The target was an SH2 domain-containing protein from Neognathae.

Target sequence: MGHGGEWWYAGRISRQLAEERLLKCKHPGAFLIRDSESSPGEFSISVNYGQHVQHFKVLREKNGKYFLWEEKFNSLNELVDFYRTTTIAKKQQIFLRDEDQTQEVPSGDGNVQGWGVE

Starting binder sequence: GFKEAVDRAIEILKEYAKNAEEAVKEFPEFKIPEVDLVNQLIQTAQVLRVAKEEGSREAVIKELKKLGDDDGMGDPVDWAIELLKELEKQ

Structure prediction before any mutation:
């Protein structure tokens, strides 16, 4: 559990790139937090739902607490940890889990040039 | 006023979410998009509630549009904007 170097914080990546990345994981609940493209300093959570990705805006109360729904948190870490054991989705059972250790995303087997026979 | 139009829009969006939820219960095997819609409608209502505290119409509309762009909630955002336009005319 790397507190200051959380693997789930992806920084400023697009919504589309987050979707592509999370769908490679094949595990419902795989997630990342990204900076909002429209509002630097604000955050979104992108979550693998199995066959598609859903996104959630992280909201702030006036007192600075973070939230998605009813529960409020003092930090993003606490928010993330809460939704590891409480579903993040209304009407569905989606629990946050760390993204698989996908370093870079090469083509996989190293002979990608041959699969298109191009 | 404007804040009351926002409160009414929030109530209507929550009602839309309840309607989507009921549709999912009736046809659960074919309603995955409605489950997503429930979450999106509730989040859109939450964005309205938070943005209302900033006070200006332009700020609220701007926050809604960001939600559509950043988080892909196009239909709920469009509905919220239309609701605000209609409710303010009254």

All structures and effects on binding reported here were computed rather than measured, and they may be mistaken.

## Mutant 1: V47I and E63K

Probably, V47I and E63K left the binder holding the target less tightly than the starting design, as predicted here. I47 gained packing against target L59, and K63 turned a like-charge approach to target E42 into a salt bridge. Binder K66 lost its hold on target S39, but the largely favorable contacts did not explain the decline. The starting design remained the working design.

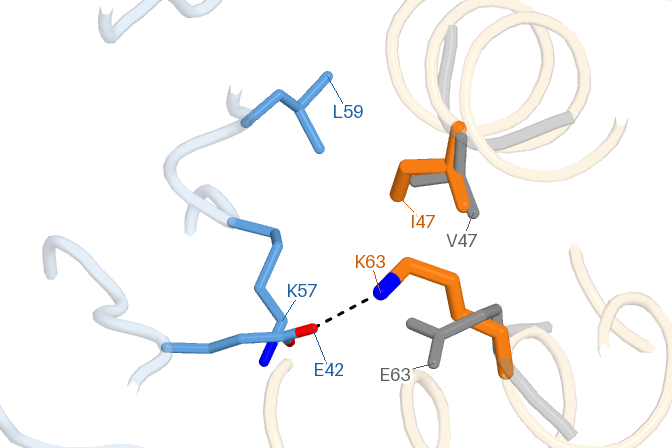
V47I and E63K beside target E42, K57 and L59, with old side chains in gray, new ones in orange and target residues in blue. Only one of the repeated predictions is pictured each time, with dashes for its possible hydrogen bonds; the text goes by what most predictions agree on, which may be fewer bonds.

## Mutant 2: Q43Y and E53Y

Q43Y and E53Y were predicted to weaken binding greatly. Y43 still lay against target F56 and W69 and hydrogen-bonded to the K57 backbone, but lacked glutamine's bond to the L68 backbone. Y53 gave up the salt bridge to target K62 and found no lasting partner. Either polar loss may have contributed.

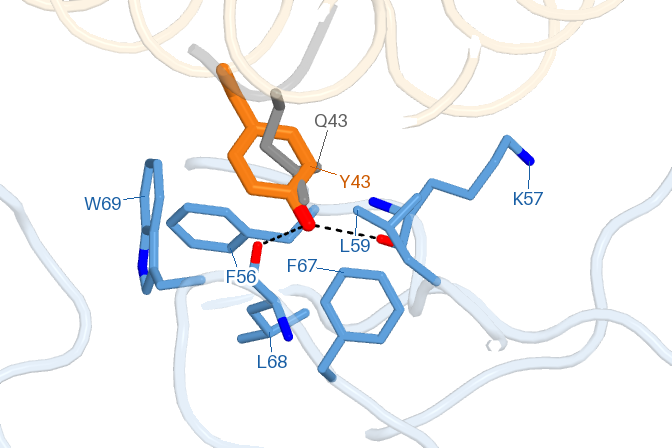
Q43Y among target F56, K57, L68 and W69.

## Mutant 3: I42K and G72L

The binder bearing I42K and G72L was expected to engage the target far less tightly than the working design. I42 had rested against target W69 and K90, whereas K42 kept only W69, perhaps because the lysines repelled each other. L72 settled against target R15, while binder N39 lost its packing with target K90.

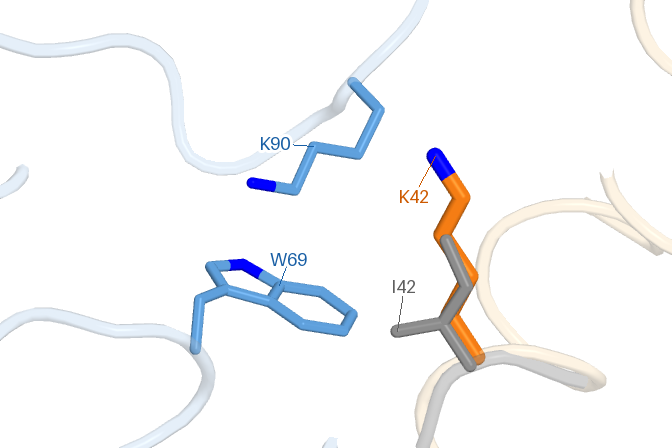
I42K beside target W69 and K90.

## Mutant 4: N39Q and E63Q

N39Q and E63Q probably left binding about as tight as before, according to the prediction. Q39 exchanged a hydrogen bond to the target K90 backbone for bonds to Y49 and the I88 backbone, and also reached F56. Q63 removed a negative charge near target E42, while binder V35 lost contact with target Q92. Gains and losses may have balanced, and neither edit was kept.

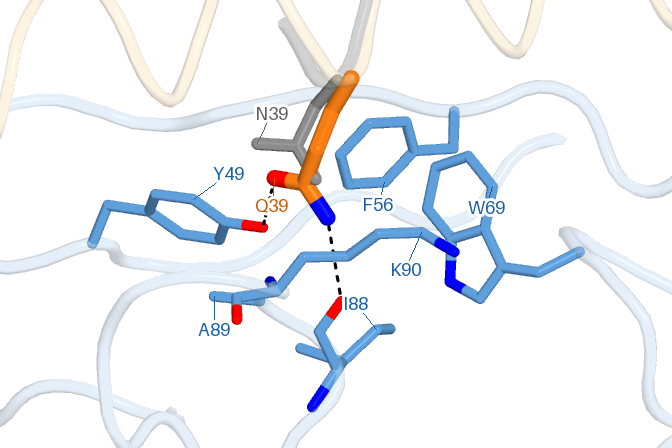
N39Q among target Y49, F56, I88 and K90.

## Mutant 5: Q43Y and E53W

Q43Y and E53W sharply weakened computed binding. The mutant could not be placed reliably on the target, so its contacts were unknown. The edits replaced a glutamine bonded to the target backbone and a glutamate paired with target K62, again suggesting that a bulky ring was unsuitable at one or both positions.

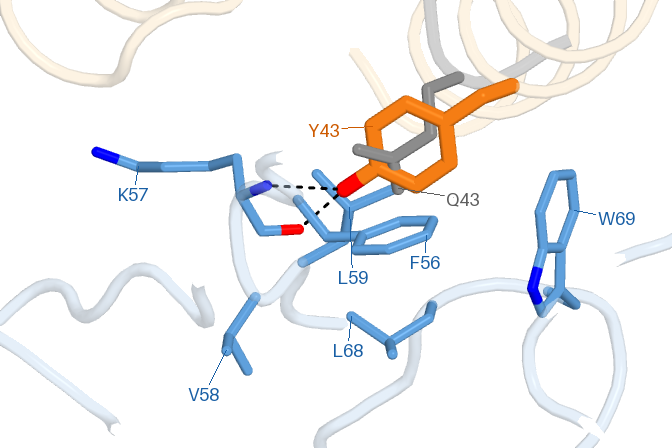
Q43Y with target F56, K57, L68 and W69.

## Mutant 6: V35R and D69G

The binder bearing V35R and D69G was predicted to engage the target much more loosely than the working design. V35 had touched target Q92, and the D69 backbone had hydrogen-bonded to target R15. No dependable arrangement emerged for the mutant. Arginine may have been unwelcome near target K90 and K91, or glycine may have loosened the binder's third helix.

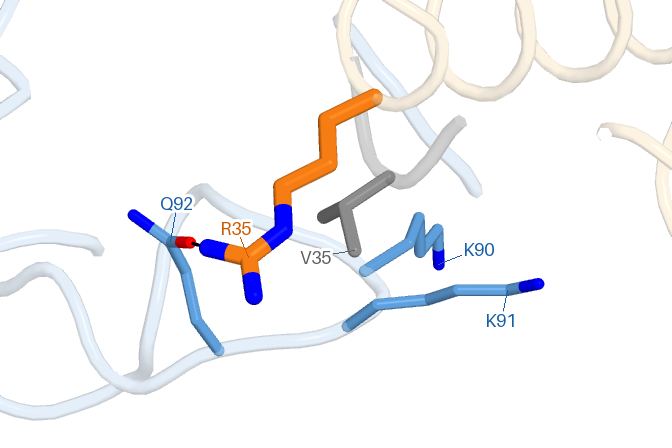
V35R near target K90, K91 and Q92.

## Mutant 7: I42L and D70E

Judging by the prediction, I42L and D70E probably left the binder holding the target more tightly. L42, in the second helix, preserved the packing against target W69 and K90. E70, in the third, kept the hydrogen bonds to target R34, S36 and S38, and added packing against S36 and a bond to the S38 backbone. Its longer reach may have helped, although neither edit was tested alone. Both entered the working design.

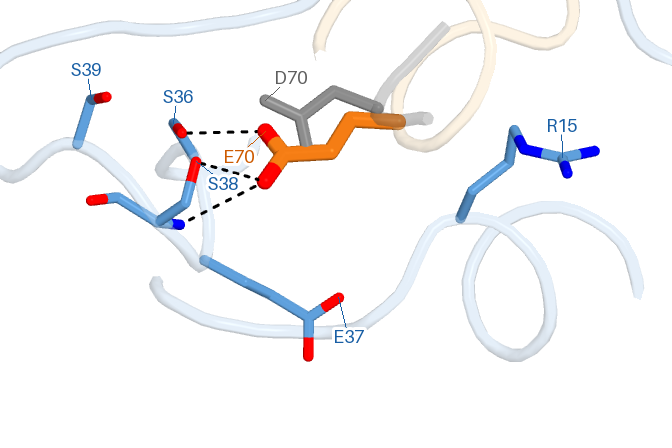
D70E beside target R15, S36, E37, S38 and S39.

## Mutant 8: N39E and E70L

N39E and E70L weakened predicted binding. E39 retained the bond to the target K90 backbone and added hydrogen bonds to Y49 and Q54. L70 kept only its backbone bond to target R34, since a hydrocarbon side chain cannot hydrogen-bond to S36 or S38. That loss plausibly outweighed the new bonds.

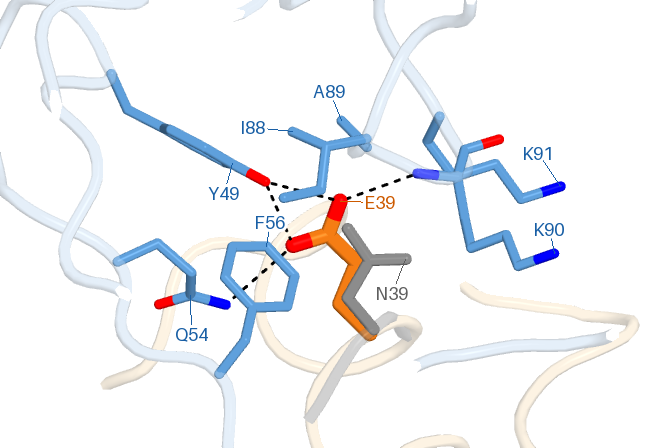
N39E among target Y49, Q54, A89 and K90.

## Mutant 9: L42R and E70R

With L42R and E70R, the binder was computed to engage the target far less tightly than the working design. Its position on the target was too uncertain to assign contacts. The edits put positive charge where L42 had met target K90 and where E70 had bonded to the serines near target R34, so repulsion was plausible at either site.

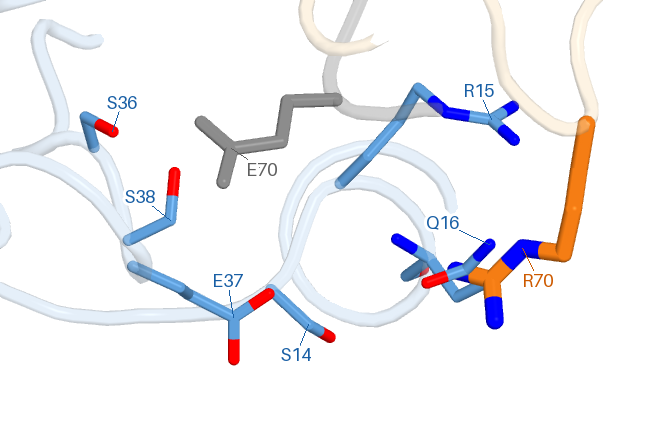
E70R, overlaid on the earlier design's pose, near target R15, S36 and S38.

## Mutant 10: L42K and E70Y

Probably, L42K and E70Y left the binder with a much looser predicted hold on the target. Again, no trustworthy complex was obtained. Lysine may have been a poor substitute for leucine against target W69 and K90, and tyrosine may have been too bulky to reproduce glutamate's bonds to target S36 and S38.

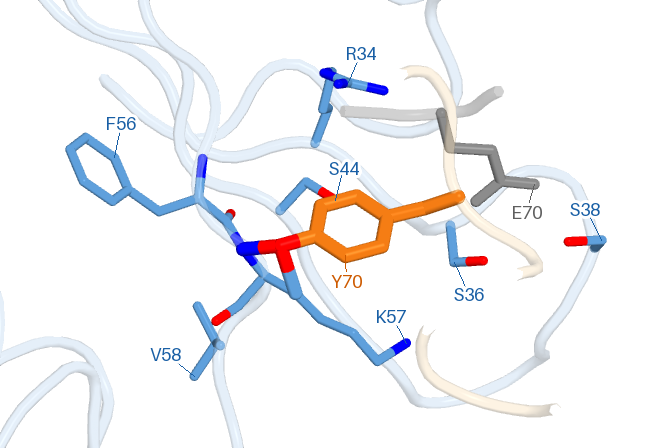
E70Y with target R34, S36, S38 and S44.

## Mutant 11: V35A and V50L

V35A and V50L were predicted to improve binding. A35 touched target Q92, whereas V35 had no stable partner in the working design. L50 lay against target L59 and F67, as valine had, and may have covered this hydrophobic patch more fully. Binder R49 gained a salt bridge to target E61, while binder E21 lost its bridge to target K91. Both edits were carried forward.

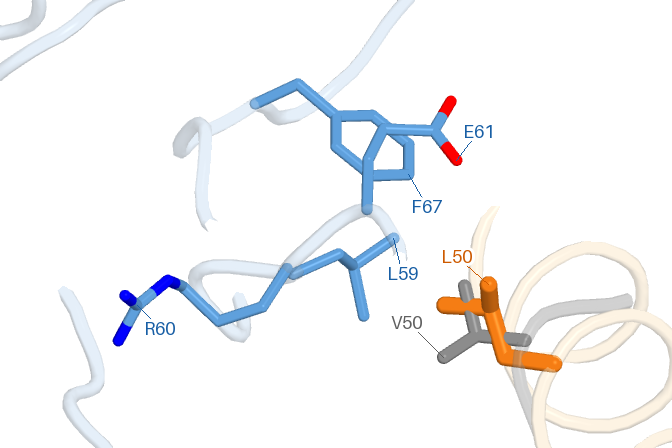
V50L beside target L59, R60, E61 and F67.

## Mutant 12: N39I and G72D

The binder bearing N39I and G72D was modelled as engaging the target far less tightly than the working design. I39 stayed against target F56, W69 and K90 but lost the hydrogen bond to the K90 backbone. D72 formed a salt bridge with target R15, while the bridge from binder R49 to target E61 disappeared. Leaving the target backbone without a polar partner may have been costly.

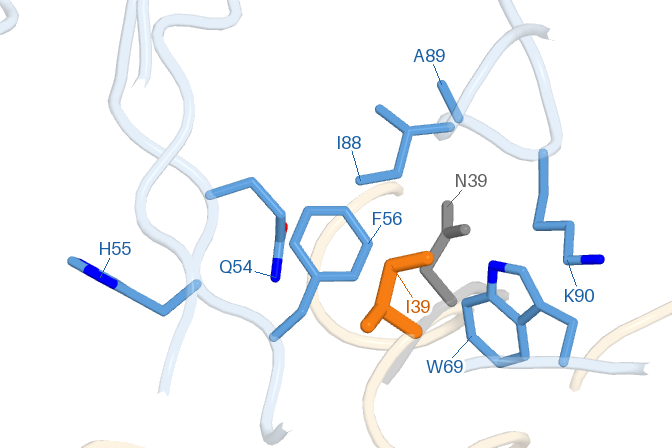
N39I among target Q54, F56, W69 and K90.

## Mutant 13: D36Q and L50D

On the computed evidence, D36Q and L50D probably left binding far weaker. D36 had hydrogen-bonded to target H52 and Q54, and L50 had covered target L59 and F67. The new contacts could not be established. Burying a carboxylate against hydrophobic residues is generally unfavorable, though D36Q may also have contributed.

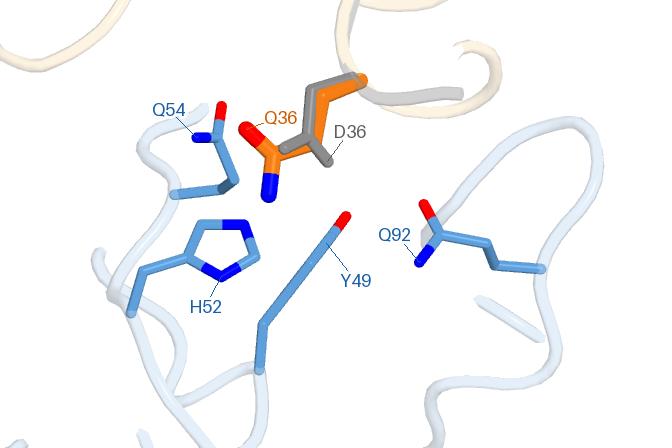
D36Q, overlaid on the earlier design's pose, near target Y49, H52, Q54 and Q92.

## Mutant 14: E70Y and D71Y

E70Y and D71Y were expected to weaken binding severely. E70 had bonded to target S36 and S38, while D71 had formed a salt bridge with target R34 and a hydrogen bond to S44. The mutant found no reliable placement, consistent with this arginine- and serine-lined pocket favoring carboxylates over neutral rings.

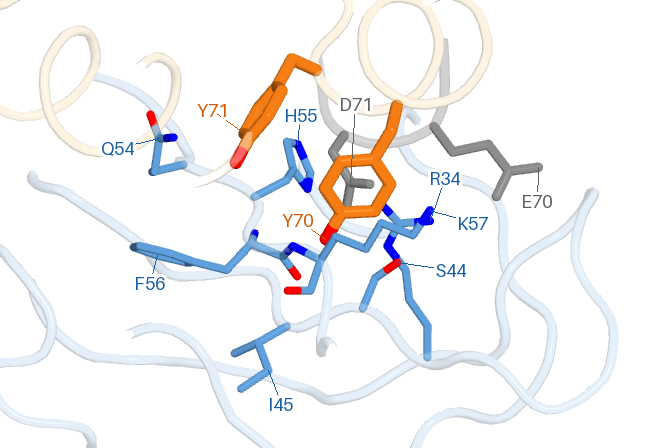
E70Y and D71Y with target R34, S44, H55 and K57.

## Mutant 15: E34M and E70D

The binder bearing E34M and E70D was predicted to engage the target about as tightly as the working design. M34 lost the salt bridge to target K91, but binder E21 took it over. D70 gave up the packing against target S36 and the bond to the S38 backbone, yet still hydrogen-bonded to both serines. Either acid therefore seemed serviceable, and the working design stayed unchanged.

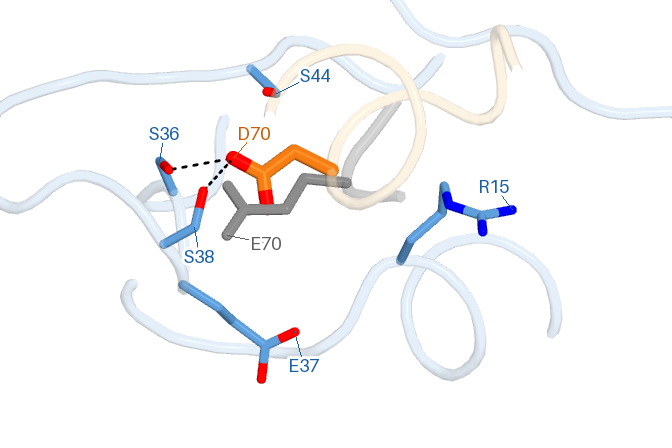
E70D beside target R15, S36, S38 and S44.

## Mutant 16: D36I and E70Y

D36I and E70Y probably left the binder holding the target much less tightly, as modelled. I36 lay against target Y49, H52 and Q54 without aspartate's hydrogen bonds. Y70 rested against target E37 and S38, having lost the bonds to R34, S36 and S38. Binder N39 also lost its bond to the target K90 backbone. Packing apparently could not replace these polar interactions.

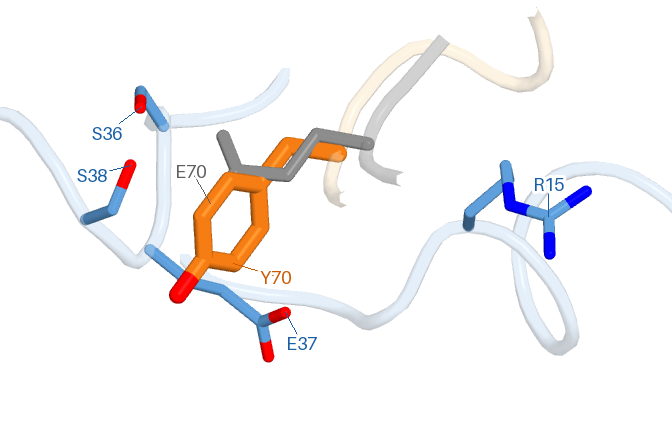
E70Y near target R15, S36, E37 and S38.

## Mutant 17: Q46R and D71Y

Q46R and D71Y greatly weakened predicted binding. R46 traded contact with target L59 for packing and a backbone hydrogen bond at W69, and paired with the target's own E70. Y71 contacted target S44, F56 and K57 and bonded to the F43 backbone, but lost the R34 salt bridge and the S44 hydrogen bond. Losing that charge pair was a likely cause, though it was not isolated.

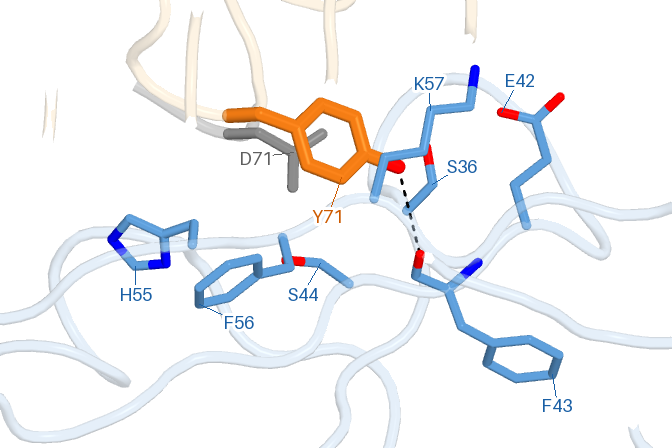
D71Y among target F43, S44, F56 and K57.

## Mutant 18: I32E and A35L

The binder bearing I32E and A35L was computed to engage the target more tightly than the working design. E32 reached target H52, whereas isoleucine had made no persistent contact, and L35 extended alanine's packing from target Q92 to K91. Binder E21 regained its salt bridge to target K91, and binder D36 bonded to target Q92. These gains may have outweighed the packing that binder N39 lost with target F56 and W69. Both edits were kept.

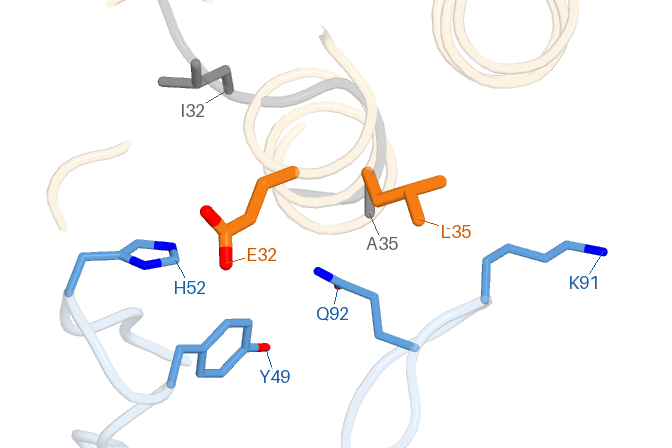
A35L and I32E beside target Y49, H52, K91 and Q92.

## The final design and the target's preferences

Mutant 18 was the best design overall and was predicted to bind far more tightly than the starting design, from which it differed by I32E, V35L, I42L, V50L and D70E.

Final binder sequence: GFKEAVDRAIEILKEYAKNAEEAVKEFPEFKEPELDLVNQLLQTAQVLRLAKEEGSREAVIKELKKLGDEDGMGDPVDWAIELLKELEKQ

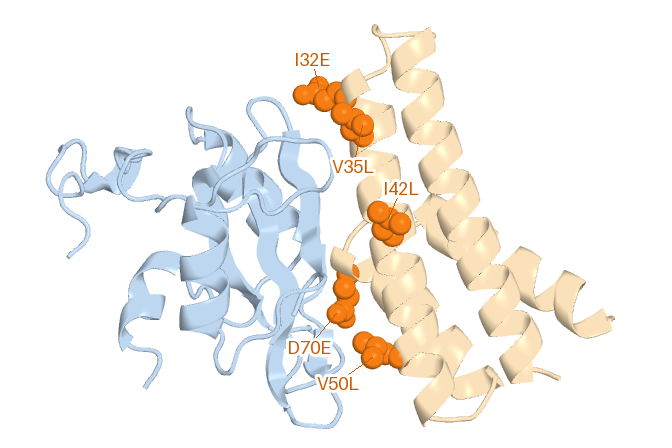
The final complex, with the target in pale blue, the binder in pale orange and side chains that differ from the start as orange spheres.

Because the edits came in pairs, the preferences of single positions remained inferences. On the binder's third helix, the predictions favored neighboring acids: glutamate or aspartate at position 70 for target S36 and S38, and aspartate at 71 for target R34 and S44.

Along the second helix, they favored aliphatic side chains, with leucine at 35 against target K91 and Q92, at 42 against W69 and K90, and at 50 against L59 and F67. Between these lay the preferred hydrogen-bonding residues: aspartate at 36 near target H52 and Q54, asparagine or glutamine at 39 for the target backbone around I88 to K90, and glutamine at 43 for the target K57 backbone. Glutamate at 32, against target H52, accompanied a predicted gain.

The predictions disfavored designs that removed the acid at binder position 36, 70 or 71, put positive charge at 35 or 42, placed aspartate at 50, or introduced aromatic rings at 43 and 53. New salt bridges did not reliably signal better predicted binding. The favored designs preserved the central polar contacts and made modest adjustments to the packing around them.